The target is a metal-binding protein from Legionella.

Target sequence: MKICLKTLAKEANAQSFAIRLDHRLPPHVDGVCQLVCDIQVEERNDYYLLSLQARGDVRIICQRCLTAFPFLYENQTQIAICSQDEIAERLMEQYECIVLPGSQVDLTEILIDDLYLFTPEKHENLEDCDVETRSFIHEENEMHS

Starting binder sequence: SPSERLRYRILGKIKKANPELYEKYIKPYVKKKEKLNFEEYKRILKENGEEELLKIIEKFKKSLQ

All structures and outcomes here are computed predictions of the interface, and none has been checked by experiment.

## Step 1: K16R

Lys16, in the binder's first helix, had no steady contact with the target. Replacing it with arginine had a positive predicted effect, and this became the working design. Arg16 formed a salt bridge with target Glu96, packed against Glu93 and hydrogen-bonded to the backbone of Met92 and Tyr95. Its longer reach and broad guanidinium group probably suited this acidic patch.

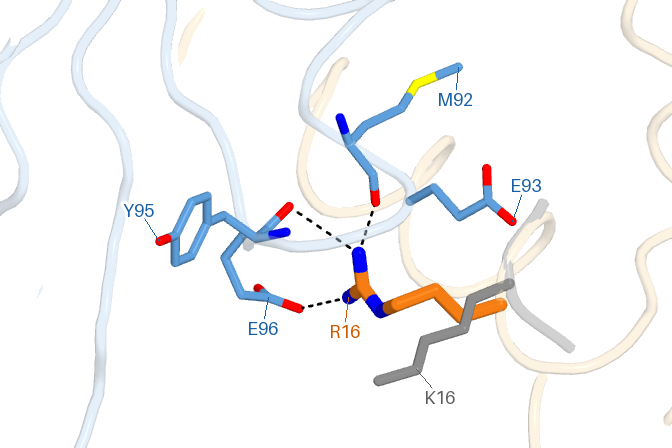
K16R beside target Met92, Glu93, Tyr95 and Glu96, with the old side chain gray, the new one orange and target residues blue. Only one of the repeated predictions is pictured each time, with dashes for its possible hydrogen bonds; the text goes by what most predictions agree on, which may be fewer bonds.

## Step 2: L11K/L64E

In the binder, Leu11 of helix 1 rested on target Met92, while Leu64 of helix 4 grazed target Arg24. The predicted effect was positive, and both substitutions joined the working design. Lys11 only brushed Met92 and Glu64 made no lasting contact, but binder Arg7 gained a salt bridge to target Asp85. The benefit may have been indirect, and this step could not divide the credit.

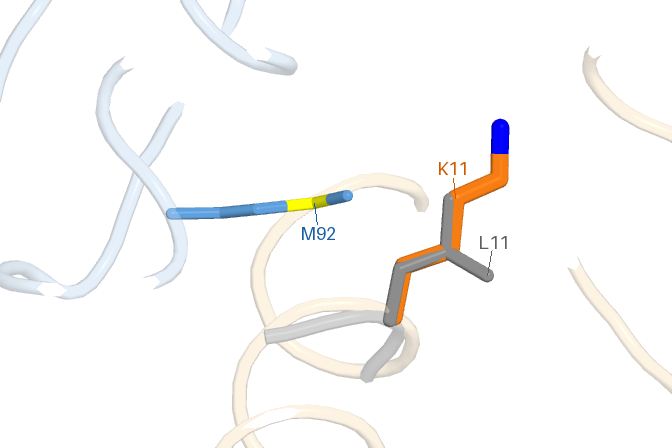
L11K beside target Met92.

## Step 3: R7E/R9Q

Both binder arginines lay in helix 1. Arg7 paired with target Asp85; Arg9 bridged to Glu96 and Asp114, packed on Ile98 and shared a backbone hydrogen bond with Cys97. The pair was dropped after a strongly negative predicted effect. Glu7 lost contact, and Gln9 merely leaned on Glu96. Removing positive charge opposite an acidic surface was the likely cost.

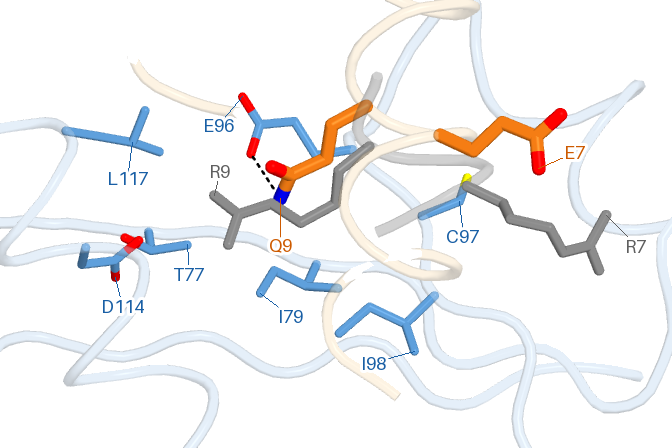
R9Q and R7E, with target residues including Glu96, Cys97, Ile98 and Asp114.

## Step 4: R9K

Binder Arg9, the partner of target Glu96 and Asp114, was changed alone to lysine. The predicted effect was sharply negative. No reliable binding pose emerged, suggesting that charge was not enough: spanning those carboxylates probably required arginine's length and forked tip.

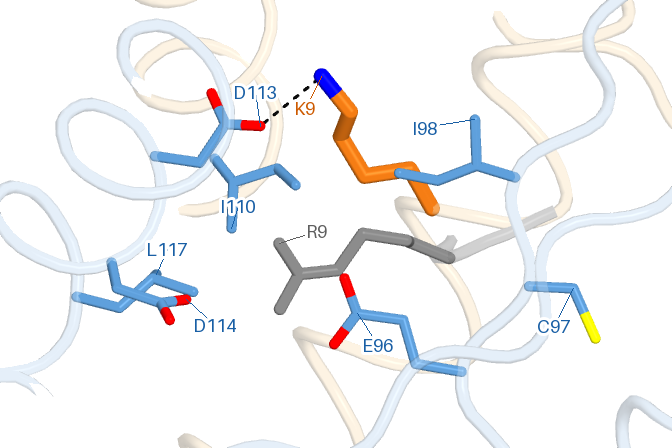
R9K among target Glu96, Cys97, Ile98 and Asp114.

## Step 5: R5G

Arg5, in the loop before the binder's first helix, formed salt bridges with target Glu109 and Asp113 despite lying near the like-charged Arg24. Glycine here had a large negative predicted effect. It only grazed target Cys97 and Ile98, and new contacts from the binder's N-terminus apparently could not replace the lost charge pairing.

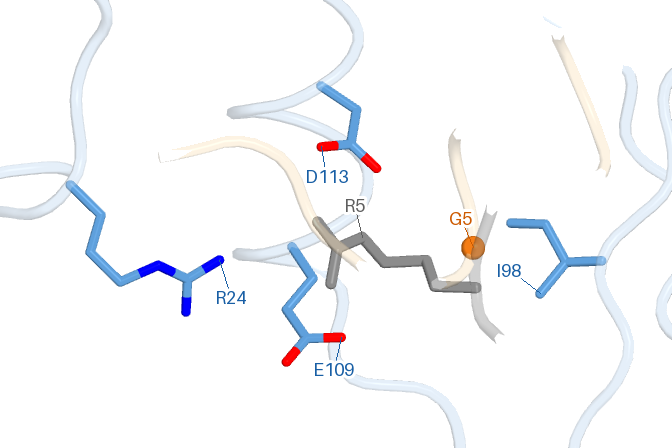
R5G near target Arg24, Ile98, Glu109 and Asp113.

## Step 6: K11L

Binder Lys11, in faint contact with target Met92, was returned to leucine. The predicted effect was negative, so lysine stayed. Leu11 packed on Met92 again, but the bridge from binder Arg7 to target Asp85 disappeared. This isolated a contribution from Lys11, perhaps through its charge near the acidic target helix.

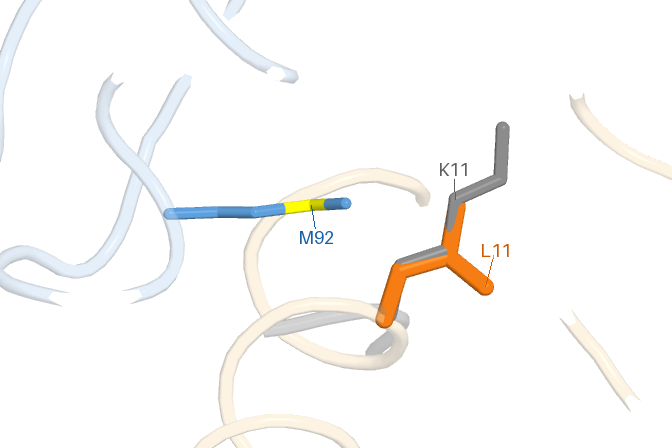
K11L next to target Met92.

## Step 7: L6F/Q65M

Leu6 in the binder's first helix lightly touched target Asp113, and the terminal Gln65 had no steady partner. Together the substitutions gave a negative predicted effect and were discarded. Phe6 packed against Asp113, while Met65 stayed out of contact. An aromatic ring may be a poor neighbor for that carboxylate, though neither change was tested alone.

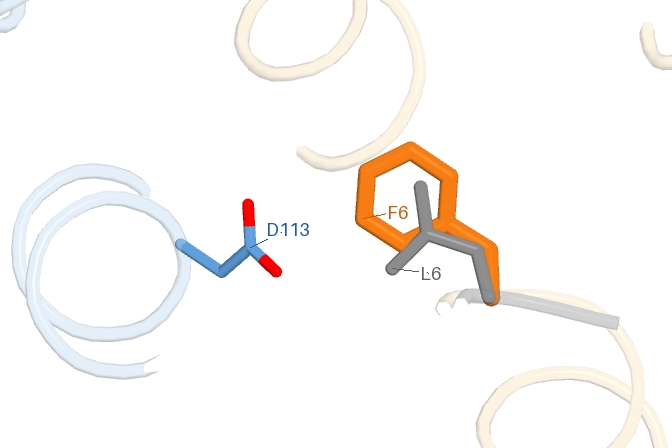
L6F beside target Asp113.

## Step 8: K59I

Lys59, in binder helix 4, lay against target Tyr116 and Leu117. With isoleucine, the predicted effect was negative. Ile59 kept the same partners, although binder Arg5 lost its packing on target Asp113. The local contacts did not explain the decline.

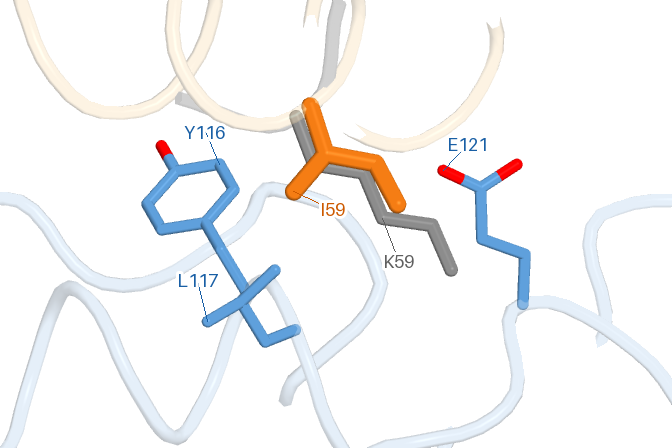
K59I with target Tyr116, Leu117 and Glu121.

## Step 9: R16K/Q65M

Binder Arg16 engaged target Met92, Glu93, Tyr95 and Glu96, whereas Gln65 had no steady contact. The predicted effect was neutral, leaving the working design unchanged. Neither new residue held on to the target, but binder Lys15 gained a salt bridge with target Glu93. That may have compensated; Arg16 was evidently dispensable in this combination.

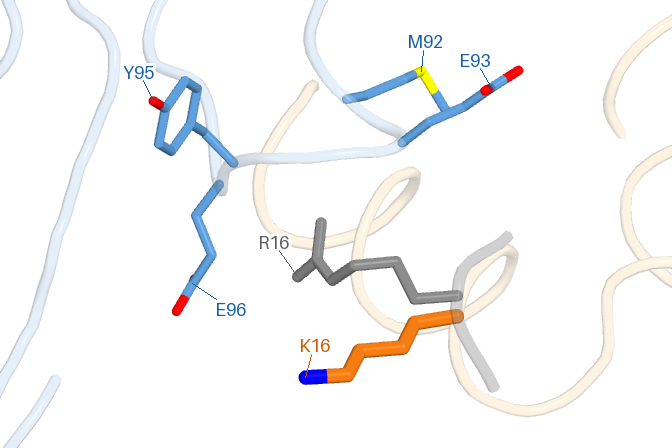
R16K near target Met92, Glu93, Tyr95 and Glu96.

## Step 10: K59R

Binder Lys59, packed on target Tyr116 and Leu117, was next exchanged for arginine. A strongly negative predicted effect ruled it out. Arg59 hydrogen-bonded to the backbone of target Tyr116, Leu117 and Thr119, yet binder Ser63 lost its hydrogen bond to target Asp113. The added bonds may have pulled helix 4 away from a better fit.

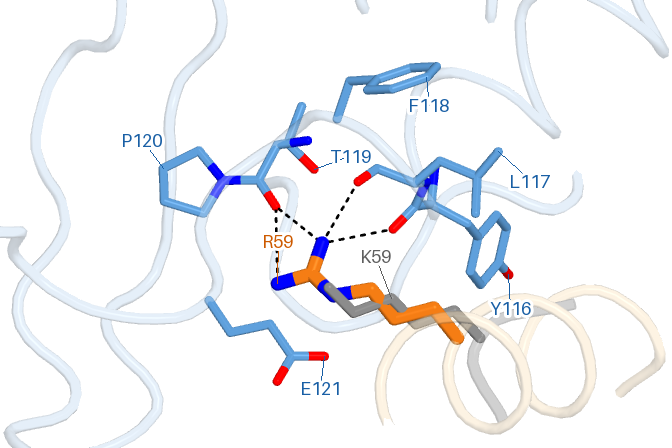
K59R alongside target Tyr116, Leu117, Thr119 and Glu121.

## Step 11: K62R

Lys62, also in binder helix 4, rested on target Tyr116. Arginine made essentially no predicted difference and was not adopted. It kept that packing and added a salt bridge to target Glu121, which probably counted for little at the edge of the interface.

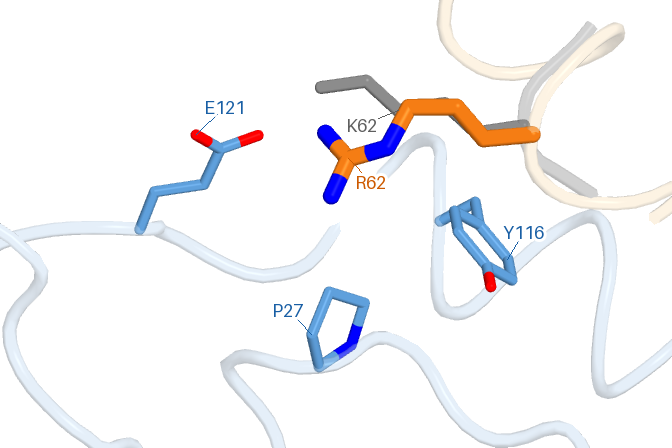
K62R with target Pro27, Tyr116 and Glu121.

## Step 12: R16K/V30K

Binder Arg16 reached the target around Glu93 and Glu96, and Val30 in binder helix 2 packed on target Glu89. The predicted effect was markedly negative, and neither substitution was kept. Lys16 lost contact, and Lys30 scarcely reached Glu89. Since R16K had been tolerated in step 9, V30K was the likelier cause, although it was never isolated.

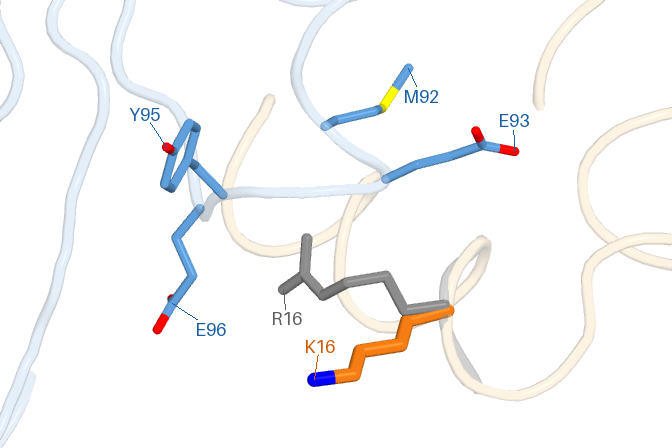
R16K opposite target Met92, Glu93, Tyr95 and Glu96.

## Step 13: K13E/R16N

Lys13 and Arg16 of the binder's first helix both formed salt bridges with target Glu96. Changing them together produced a large negative predicted effect. Glu13 made no steady contact, Asn16 touched only target Glu93, and the pose shifted, with binder Arg5 leaving target Glu109 for Glu96. Losing both cations and placing an acid near Glu96 probably unsettled the helix.

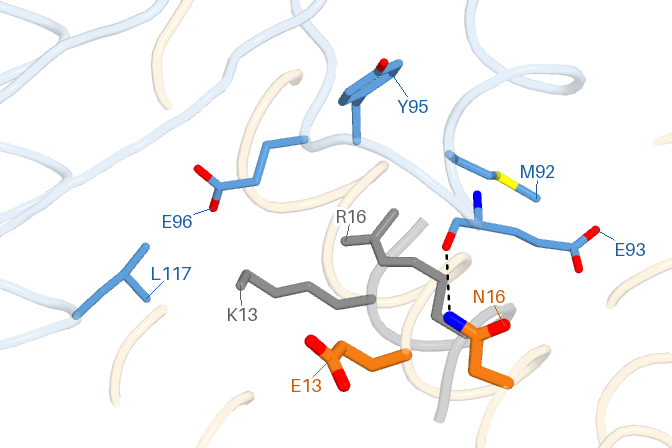
K13E and R16N near target Met92, Glu93, Tyr95 and Glu96.

## Step 14: R9F/K15R

In binder helix 1, Arg9 paired with target Glu96 and Asp114, while Lys15 lay on Met92 and Glu93. The predicted effect was heavily negative. Arg15 gained a salt bridge with Glu93, but Phe9 offered only packing on Glu96 and Leu117, and binder Arg5 again left target Glu109. Given step 4, losing Arg9 was the probable cause.

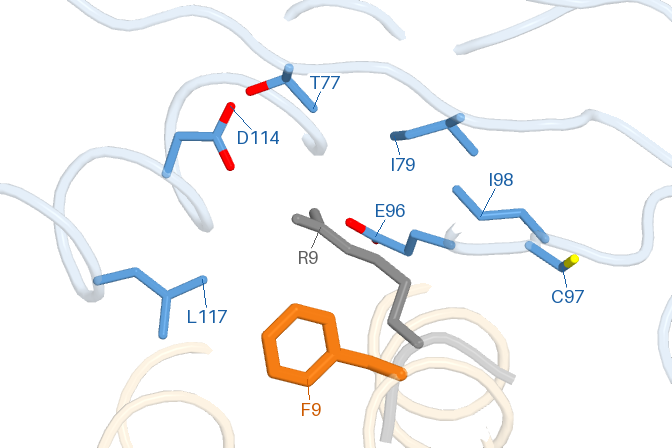
R9F among target Glu96, Ile98, Asp114 and Leu117.

## Step 15: L6R

Binder Leu6, at the fringe of target Asp113, became arginine. The predicted effect proved strongly negative. Arg6 formed a salt bridge with Asp113, but binder Arg5 stopped packing there and binder Arg7 lost target Asp85. As with phenylalanine, a larger side chain may have disturbed the fit around Asp113.

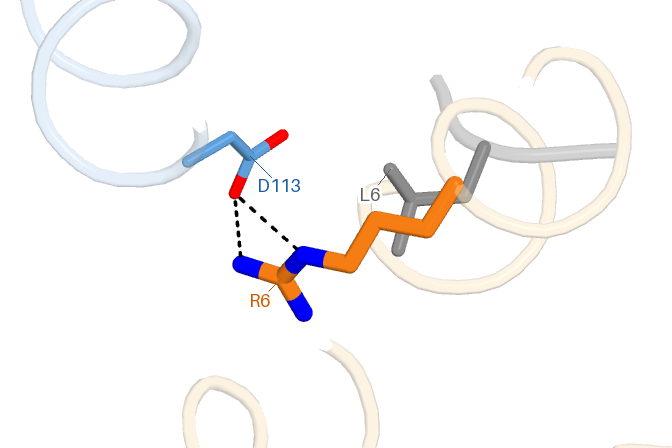
L6R facing target Asp113.

## Step 16: F60M

Phe60 in binder helix 4 packed against target Leu117. Methionine had a negative predicted effect and was not retained. It still touched Leu117, but binder Arg5 lost its packing on target Asp113. The rigid ring may have supported this region better than a flexible chain.

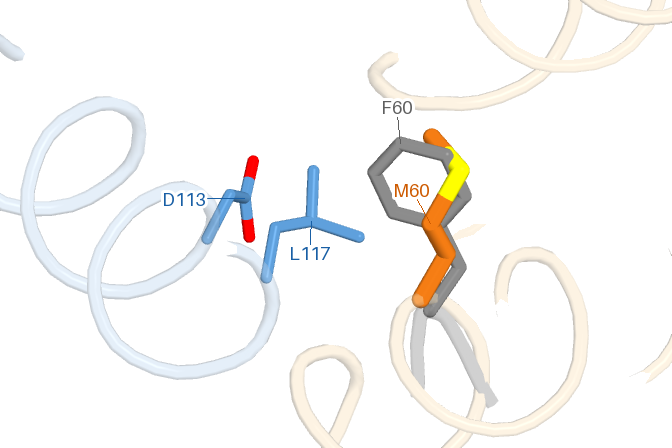
F60M near target Asp113 and Leu117.

## The resulting design

The best design came from step 2 and carried L11K/K16R/L64E. Its interface was confidently modelled, and its predicted binding was far better than that of the starting design.

Final binder sequence: SPSERLRYRIKGKIKRANPELYEKYIKPYVKKKEKLNFEEYKRILKENGEEELLKIIEKFKKSEQ

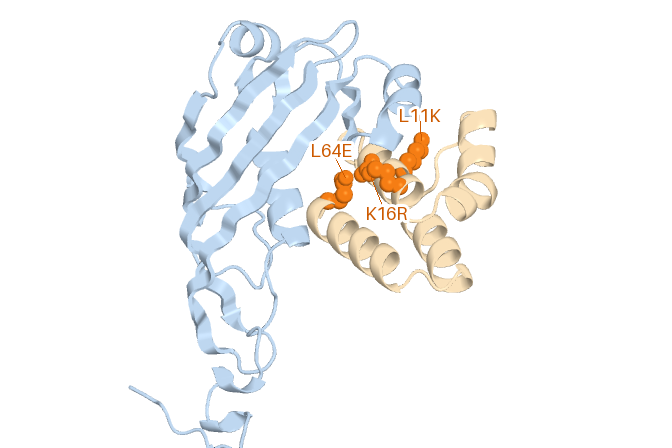
The whole final complex, with the target pale blue, the binder pale orange and the side chains that differ from the start as orange spheres.

## What the predictions favor

The predictions favored a positively charged first helix laid across the target's acidic surface. The clearest requirements were binder Arg9, between target Glu96 and Asp114, and binder Arg5, against Glu109 and Asp113. Binder Lys13 and Arg7 added salt bridges, though neither was tested alone. Arginine helped at binder position 16 without being indispensable, and lysine was preferred to leucine at 11.

Packing completed the interface. Binder Tyr8, never varied, lay against target Ala88, Met92 and Val99 while hydrogen-bonding to Asp85 and Glu89. Near target Tyr116 and Leu117, the favored binder residues were Lys59 and Phe60, with either lysine or arginine at 62 and with Ser63 bonded to target Asp113.

The predictions argued against replacing binder Arg9, even with lysine, removing the Arg5 side chain, introducing acids along the contact face of helix 1, or enlarging Leu6. Extra salt bridges and hydrogen bonds were no guarantee of improvement, especially when existing contacts were lost in exchange.